Researcher: The target is the antitoxin SocA-like Panacea domain-containing protein from Bacillota.

Target sequence: MKAIEVAKWFINELHPEPLKLQKLLYLAQGFSFAFYDRELFEDNIEAWVHGPVVPIVYHEYSSFKYNPISMNYELNDFSKDDQDVLNYVKDNYAKYDSKFLEEMTHNQEPWLMSRDGLDPDEKSDKTISKSAIASYFTSFINQPEEEAWD

Starting antibody Fv, numbered sequentially along each chain: VH: EVQLQQSGPGLVKPSQTLSLTCAISGDSISLSTDEWNWIRQSPSRGLEWLGRTYYDYKWYNDYAVSVKSRITINPDTSKNQFSLQLNSVTPEDTAVYYCARLAPVDVGNLIISILDVWGQGTMVTVSS VL: QAVVTQPASVSGSPGQSITISCTGTSSKIVNRLGLSWYQQHPGKAPKLIIYELSKRPSGISYRFSGSKSGNTASLTISGLQAEDEANYYCSSFISRISFGGGTKVTVL

Here is the predicted structure of the unmutated complex.
Amino acid sequence: MKAIEVAKWFINELHPEPLKLQKLLYLAQGFSFAFYDRELFEDNIEAWVHGPVVPIVYHEYSSFKYNPISMNYELNDFSKDDQDVLNYVKDNYAKYDSKFLEEMTHNQEPWLMSRDGLDPDEKSDKTISKSAIASYFTSFINQPEEEAWD
Amino acid sequence: EVQLQQSGPGLVKPSQTLSLTCAISGDSISLSTDEWNWIRQSPSRGLEWLGRTYYDYKWYNDYAVSVKSRITINPDTSKNQFSLQLNSVTPEDTAVYYCARLAPVDVGNLIISILDVWGQGTMVTVSS
Amino acid sequence: QAVVTQPASVSGSPGQSITISCTGTSSKIVNRLGLSWYQQHPGKAPKLIIYELSKRPSGISYRFSGSKSGNTASLTISGLQAEDEANYYCSSFISRISFGGGTKVTVL
Repeated sequence: MKAIEVAKWFINELHPEPLKLQKLLYLAQGFSFAFYDRELFEDNIEAWVHGPVVPIVYHEYSSFKYNPISMNYELNDFSKDDQDVLNYVKDNYAKYDSKFLEEMTHNQEPWLMSRDGLDPDEKSDKTISKSAIASYFTSFINQPEEEAWD
Repeated sequence: EVQLQQSGPGLVKPSQTLSLTCAISGDSISLSTDEWNWIRQSPSRGLEWLGRTYYDYKWYNDYAVSVKSRITINPDTSKNQFSLQLNSVTPEDTAVYYCARLAPVDVGNLIISILDVWGQGTMVTVSS
Repeated sequence: QAVVTQPASVSGSPGQSITISCTGTSSKIVNRLGLSWYQQHPGKAPKLIIYELSKRPSGISYRFSGSKSGNTASLTISGLQAEDEANYYCSSFISRISFGGGTKVTVL
């Protein structure tokens, strides 16, 4: 589906700030790959300085700056599986502010690999590949190997 | 160390309101990312999650669909406790009721939540 | 219907190893992110013994271990002792917390 429709669901439920919304969208895409082996939305995610961002959604809501997005929408129907992913992200991550979520994503391979060779503050619109997102999030389905990251 | 201490009556008449309280020590109900849950257990239904309350710039509640029309969970920040009210009870609501903390833990560079601390339990019988 | 399924009972002799299964319908249900195990002695509250499929909280014996194969999580109790006689519950945290029906462990 389109990322803007997923964004409207989060806006109705949470009224998140614009940057927090971006982190919720990124997480939802990742968990859709992990739980259902498919993308949630077709739109690209880019490796911005402040973490993963869906540019088409960011530009729609950037005028709210650091304030809650105070919109309410009539939603299209979501499949049961898609609703399960959205509720999982809400239930586990919505209580964290955008700075916490940004720092979390800065430690994750999809963002790090897409920023390879860039200075920490260097602006970039490089796409985080769907395969990198899928590989990273799917790694949490199975039991970790004891020596994988020493 | 976080501990949860439950209180409330163990006998409730049908159609009345079940009311329980869970007191928190070693943690703050309003200053943590933890979530405060009620869970019940009966021989016929086993362990059943009822709902939660948590603070994120304001108080939020989530309730199980099976009880959503009858349940209220209220925080009391001044007493560092939270309560359960279940309206219009029937004998089917007879169970041991637990409060429990849902706390965050790191899984690699993701966060999940676990029920790591439980209250002692309160047996509630709904009978005439 | 329960999201995860457990056997009603498992028994073993002291010193043996036993395994309790927890089977879900998909990887969403049985995964590293949401699968936990609880021990409950009669008259007591449940106690968390395994989370993240295989991790033990502080104070939980190494005799308790967790694993996964496909959509089945397993709790293994090695060196079975009389005090291990209890009910064991797996849980899945998807959007809401869901518990299995529980498994009664009997020590012969």

Modeller: Every structure and every change in binding here is computed rather than measured.

Researcher: With H: and L: marking the antibody's heavy and light chains, and target residues unprefixed, what do H:Asp106Glu and H:Ile111Val do in CDR-H3?

Modeller: They are predicted to be tolerated, with no real gain, so the starting design remains the current lead. Neither acidic residue at H:106 makes a lasting contact. Valine is smaller than isoleucine but similarly branched and hydrophobic. It keeps the backbone hydrogen bond to Tyr93 and the packing against Tyr96 and Phe100, and also meets Met104.

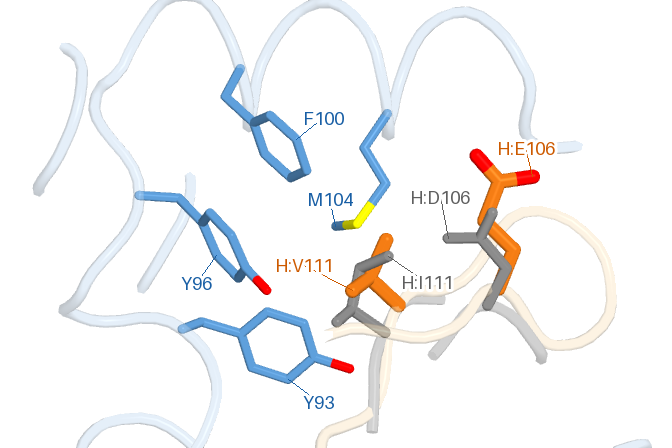
H:Ile111Val and H:Asp106Glu, with old side chains in gray, new ones in orange, and target Tyr93, Tyr96, Phe100 and Met104 in blue. Dashes in these pictures mark polar contacts in a single prediction; the text goes by what most predictions agree on, which may be fewer bonds.

Researcher: What about L:Leu33Asp in CDR-L1 with L:Phe93Tyr in CDR-L3?

Modeller: This variant is predicted to bind far worse, and it cannot be placed reliably on the target. In the current lead, L:Leu33 nestles against Phe31, Phe35 and Phe140, while L:Phe93 rests on Asn92. Putting a charge among those aromatic rings is the likely problem, though the mutations are not separated.

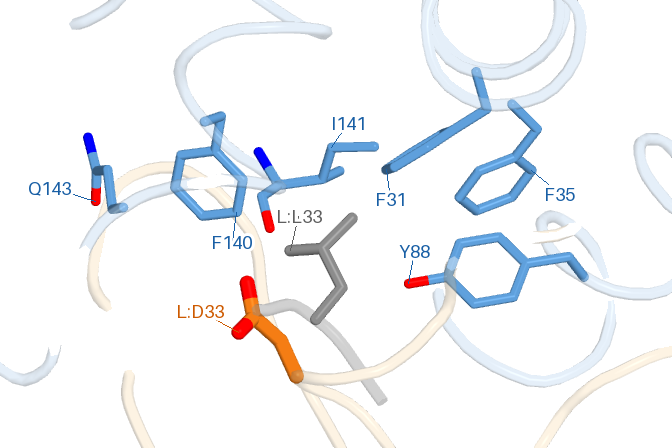
L:Leu33Asp beside target residues including Phe31, Phe35 and Phe140.

Researcher: How does H:Ile111Pro fare?

Modeller: It is predicted to weaken binding. Proline keeps the backbone bond to Tyr93 and the packing with Tyr96 and Phe100, adding packing with Tyr93 and Met104. Elsewhere, despite some gains, H:Val107 loses Phe140 and L:Leu33 loses Phe35. Since valine fits here, proline's rigid ring may be altering how the loop seats the antibody.

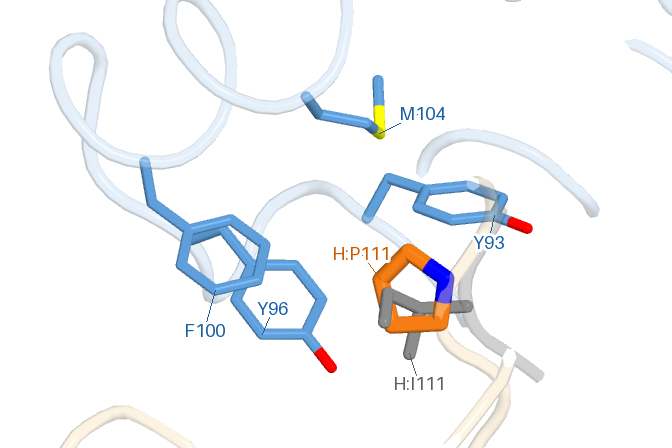
H:Ile111Pro among target Tyr93, Tyr96, Phe100 and Met104.

Researcher: And H:Asp56Arg in CDR-H2 with H:Leu110Trp in CDR-H3?

Modeller: The pair is predicted to be damaging. Arginine gives up the aspartate's salt bridge to Lys20 and brings a positive charge close to Lys95. Tryptophan keeps the leucine's contacts with Phe31, Phe137 and Phe140 and adds Tyr136, but the antibody shifts on the target. Either repulsion or bulk could be responsible.

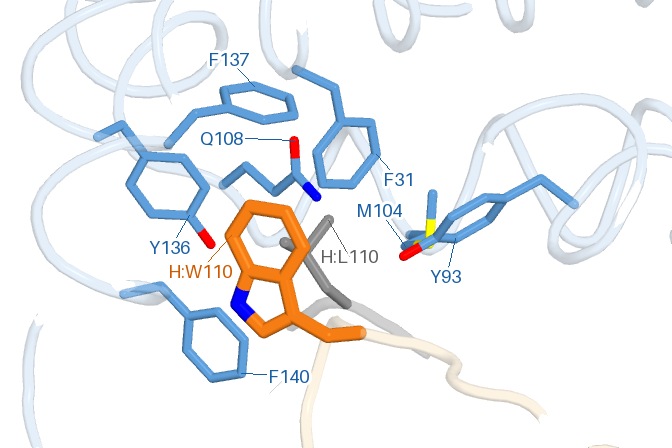
H:Leu110Trp with target residues including Phe31, Tyr136, Phe137 and Phe140.

Researcher: What happens with L:Arg96Gly in CDR-L3?

Modeller: It is predicted to strengthen binding greatly, and this variant becomes the current lead. Neither residue holds a steady contact with the target, so the effect appears indirect. H:Ile111 gains packing against Tyr93, H:Ser113 a hydrogen bond to Asn92, and L:Leu33 a backbone hydrogen bond to Tyr88. Removing a long, charged side chain may let neighbouring loops settle more closely.

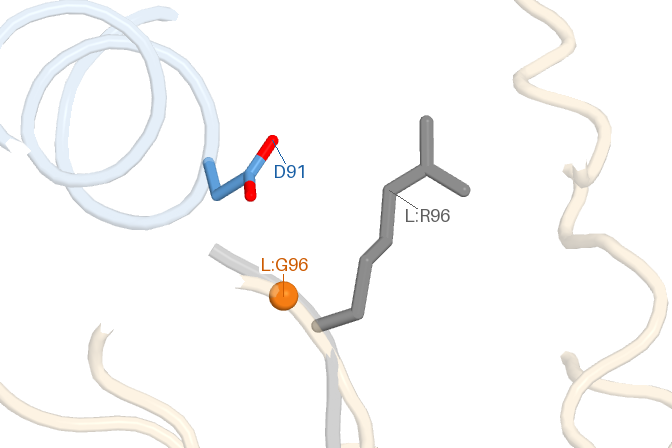
L:Arg96Gly with target Asp91.

Researcher: What of L:Leu53Val in CDR-L2 with L:Ser95Gly in CDR-L3?

Modeller: That variant is predicted to bind worse than the current lead. The shorter valine no longer reaches Gln143, and glycine replaces the serine's hydrogen bond to Asp84 with one between backbones. L:Lys28 trades packing on Tyr36 for a salt bridge to Asp37, and L:Arg32 loses its backbone bond to Ile141. The cost cannot be assigned to one mutation.

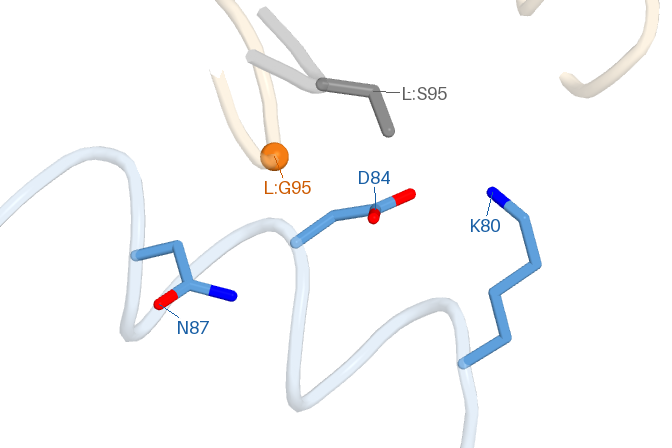
L:Ser95Gly near target Lys80, Asp84 and Asn87.

Researcher: And L:Val30Gly in CDR-L1?

Modeller: It is predicted to be very damaging. Valine has no stable target contact and glycine only grazes Ile141, but nearby L:Arg32 loses its backbone bond to Ile141. The valine may support the loop's shape in a way that flexible glycine cannot.

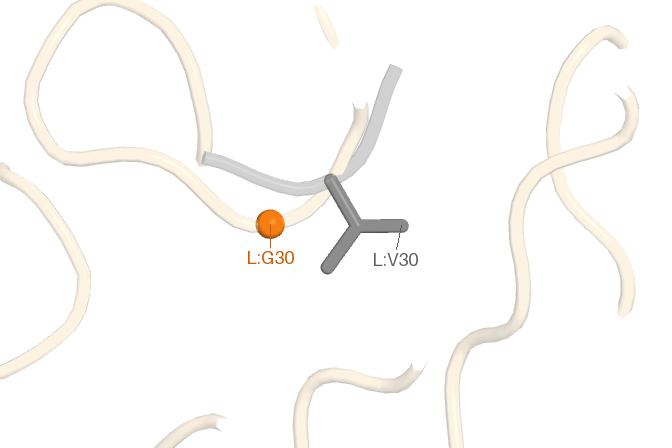
L:Val30Gly, with no target residue close enough to be drawn.

Researcher: What does L:Ser54Asn do in CDR-L2?

Modeller: Predicted binding is essentially unchanged, so the current lead stays. Serine lies against Gln143, whereas asparagine just brushes Gln143 and Pro144. This spot seems to accept either small polar residue.

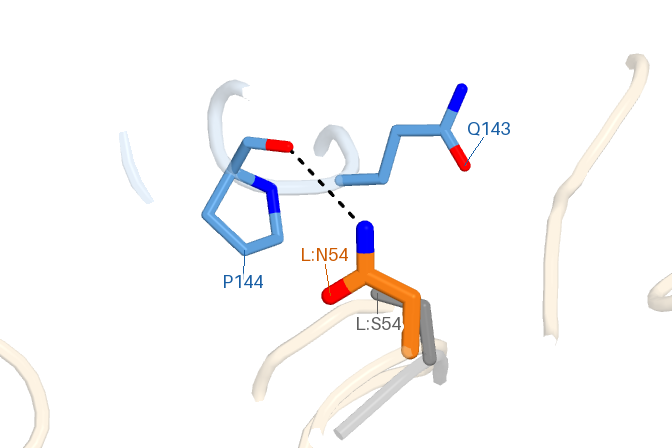
L:Ser54Asn beside target Gln143 and Pro144.

Researcher: How about H:Asp56Gln together with L:Arg32Met in CDR-L1?

Modeller: They are predicted to weaken binding sharply, leaving no dependable model of the complex. Glutamine lacks the charge with which H:Asp56 pairs with Lys20. Methionine replaces an arginine that lies along the target from Phe140 to Pro144 and bonds to Ile141 through its backbone. Either substitution could matter.

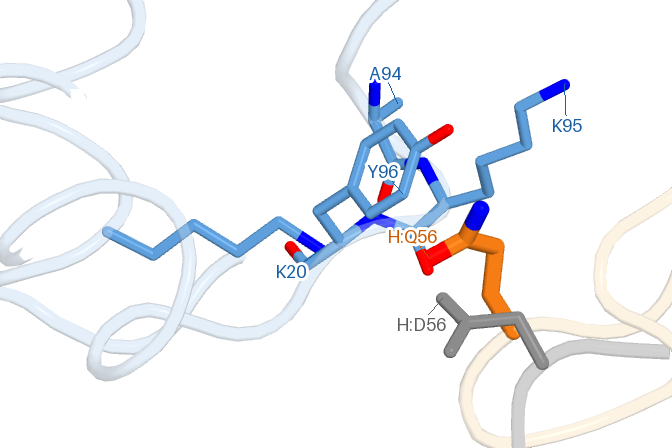
H:Asp56Gln, laid onto the earlier design's pose, with target Lys20, Ala94, Lys95 and Tyr96.

Researcher: And H:Asp56Ser with L:Arg32Gly, at the same positions?

Modeller: This variant is also predicted to bind far worse. Serine stays against Lys95 and hydrogen bonds to its backbone, but the Lys20 salt bridge is gone. Glycine makes a backbone bond to Phe140 and supplies none of the arginine's packing. Backbone bonds seem a poor substitute for the lost charge and surface, though the share of each is unknown.

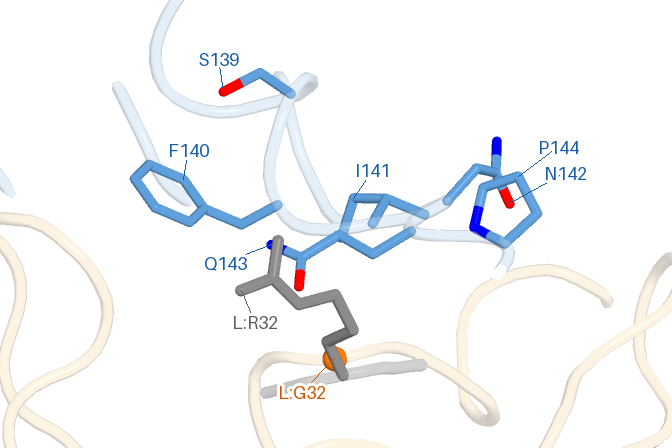
L:Arg32Gly along the target segment from Ser139 to Pro144.

Researcher: What is the effect of L:Asn31Trp in CDR-L1?

Modeller: It is predicted to be severely damaging. Asparagine sits against Ile141, and with tryptophan no trustworthy binding arrangement emerges. The large ring may not fit, but there are no new contacts to confirm that.

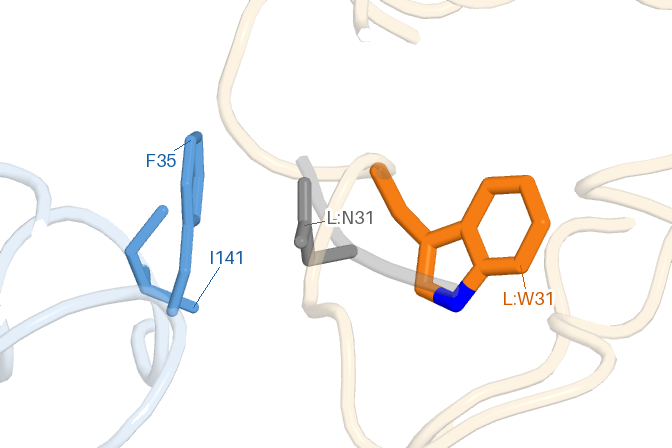
L:Asn31Trp with target Phe35 and Ile141.

Researcher: And L:Leu53Arg?

Modeller: Binding is predicted to be much weaker, again without a reliable placement. The leucine rests on Gln143. Together with the earlier valine variant, this hints that a nonpolar side chain of leucine's reach suits the site, although valine came with another mutation.

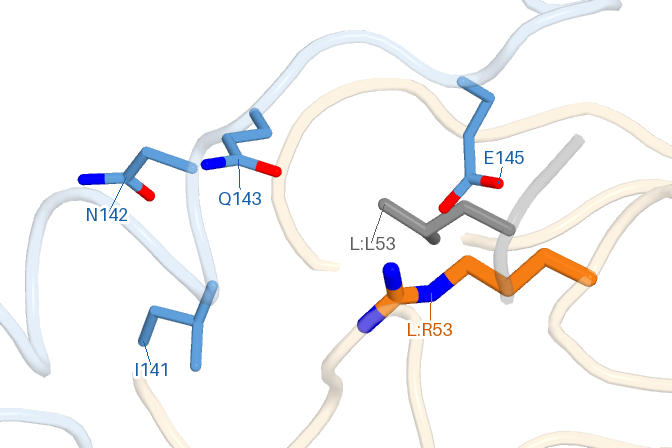
L:Leu53Arg near target Ile141, Asn142, Gln143 and Glu145.

Researcher: What about H:Asn109Phe in CDR-H3 with L:Ile94Ser in CDR-L3?

Modeller: The combination is predicted to bind far worse. Phenylalanine keeps the backbone bond to Gln108 but exchanges the asparagine's contacts with Asn107 for packing against Phe140. Small, polar serine loses the isoleucine's hold on Phe35 and Tyr88. The antibody also moves, and the salt bridge from H:Arg52 to Asp91 breaks. Added bulk and lost hydrophobic contact may both contribute.

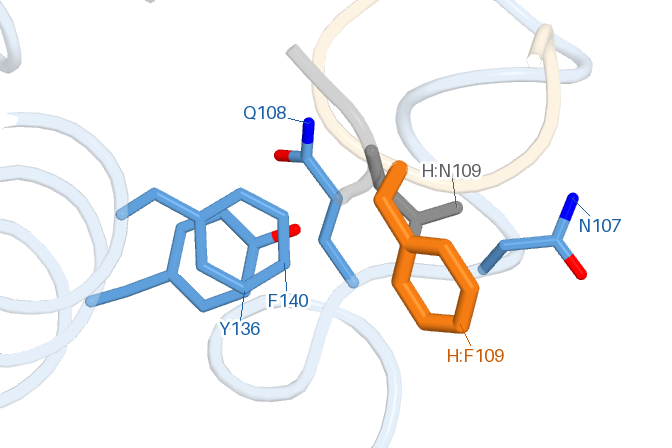
H:Asn109Phe with target Asn107, Gln108, Tyr136 and Phe140.

Researcher: How does L:Ile94Leu do alone?

Modeller: It is predicted to weaken binding. Leucine retains Phe35 but loses Tyr88. The two side chains have the same size, which suggests that isoleucine's branching is what lets it meet both rings.

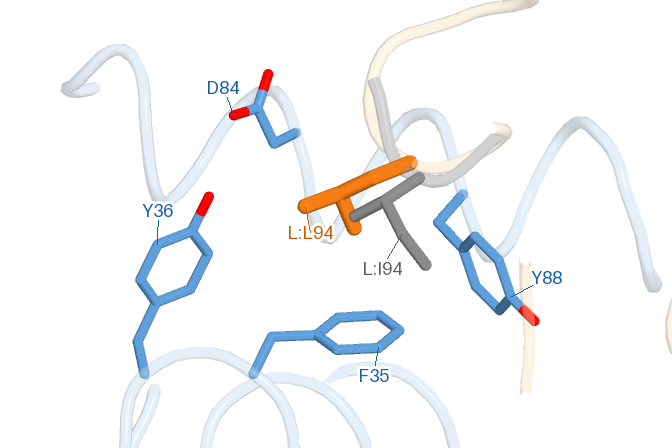
L:Ile94Leu among target Phe35, Tyr36, Asp84 and Tyr88.

Researcher: And H:Tyr57Ser in CDR-H2 with L:Lys28Leu in CDR-L1?

Modeller: These are predicted to be damaging. Neither residue at H:57 engages the target consistently. The long lysine at L:28 lies across Phe35 and Tyr36, while leucine reaches only Phe35. That loss is a plausible cause, but an indirect role for H:Tyr57 is not excluded.

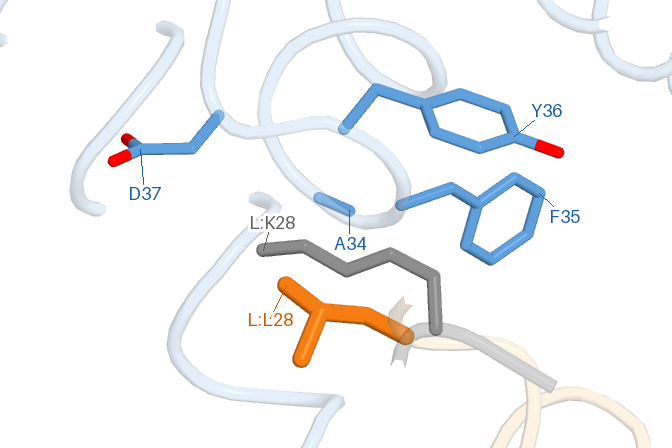
L:Lys28Leu beside target Ala34, Phe35, Tyr36 and Asp37.

Researcher: What about H:Asn109Gly with L:Phe93Thr?

Modeller: The pair is predicted to be advantageous, and both mutations join the current lead. Glycine drops the Asn107 contacts but keeps the backbone bond to Gln108, and threonine gives up only a glancing contact with Tyr88. H:Gly108 gains a backbone bond to Tyr136, and H:Thr33 and H:Glu35 gain packing with Phe100 and Lys95 respectively. Some contacts go, including that of H:Leu110 with Phe137. Glycine may let CDR-H3 refit, but neither mutation can take sole credit.

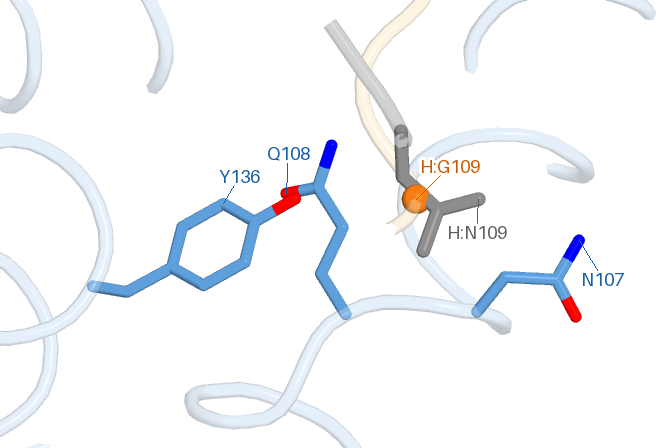
H:Asn109Gly with target Asn107, Gln108 and Tyr136.

Researcher: And H:Leu102Glu in CDR-H3 with L:Ser54Asn?

Modeller: This variant is predicted to bind worse and is not kept. Neither residue at H:102 has a persistent target contact, and asparagine loses only the serine's faint touch on Glu145. H:Leu110 exchanges Tyr93 for Tyr136 and Phe137. Because L:Ser54Asn is tolerated in the earlier lead, suspicion falls on the glutamate, whose charge may disturb CDR-H3.

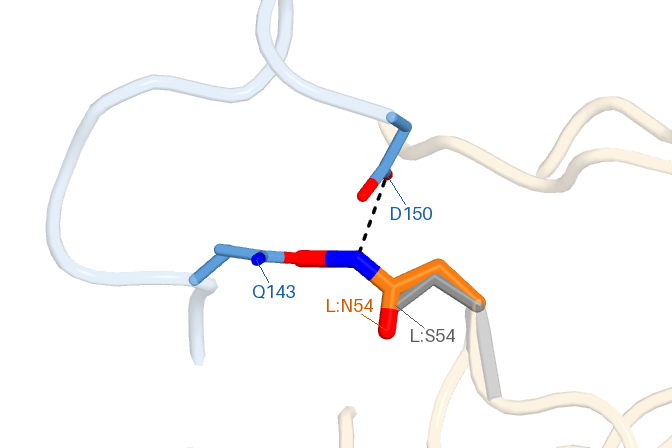
L:Ser54Asn, with the old binder laid onto the new pose, near target Gln143 and Asp150.

Researcher: Which design is best overall?

Modeller: The one carrying L:Arg96Gly, H:Asn109Gly and L:Phe93Thr. It is predicted to bind far better than the start, with a confidently modelled interface.

Its sequence is: VH: EVQLQQSGPGLVKPSQTLSLTCAISGDSISLSTDEWNWIRQSPSRGLEWLGRTYYDYKWYNDYAVSVKSRITINPDTSKNQFSLQLNSVTPEDTAVYYCARLAPVDVGGLIISILDVWGQGTMVTVSS VL: QAVVTQPASVSGSPGQSITISCTGTSSKIVNRLGLSWYQQHPGKAPKLIIYELSKRPSGISYRFSGSKSGNTASLTISGLQAEDEANYYCSSTISGISFGGGTKVTVL

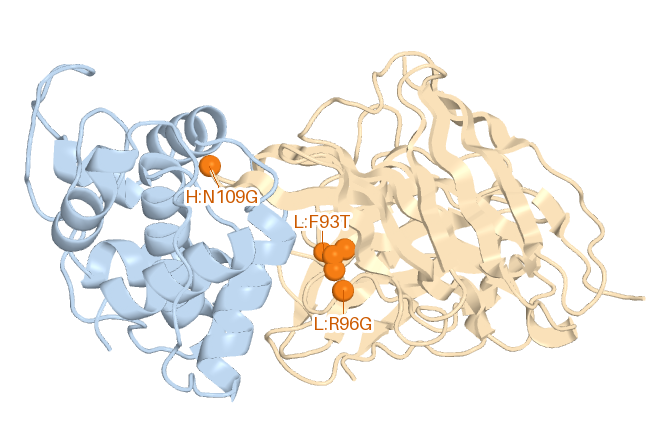
The whole final complex, with the target pale blue, the binder pale orange, and side chains that differ from the start as orange spheres.

Researcher: What does this target want from a binder?

Modeller: The predictions favor well-shaped hydrophobic side chains against its aromatic residues. H:Leu110 and L:Leu33 share Phe31 and Phe140, isoleucine or valine at H:111 meets Tyr96 and Phe100, and L:Ile94 covers Tyr88. The favored design answers the target's lysines with acids, pairing H:Asp56 with Lys20 and H:Glu35 with Lys95. It also keeps long, basic side chains at L:28, for Phe35 and Asp84, and at L:32, for Phe140 and Glu145.

Glycine is favored at L:96, and at H:109 when accompanied by L:Thr93, but not at L:30, so a residue without direct contacts is not automatically dispensable. The predictions argue against tryptophan at L:31, arginine at L:53, leucine at L:94 and proline at H:111. Less firmly, since the evidence comes from paired mutations, they disfavor a negative charge at L:33 or H:102 and the replacement of H:Asp56 or L:Arg32.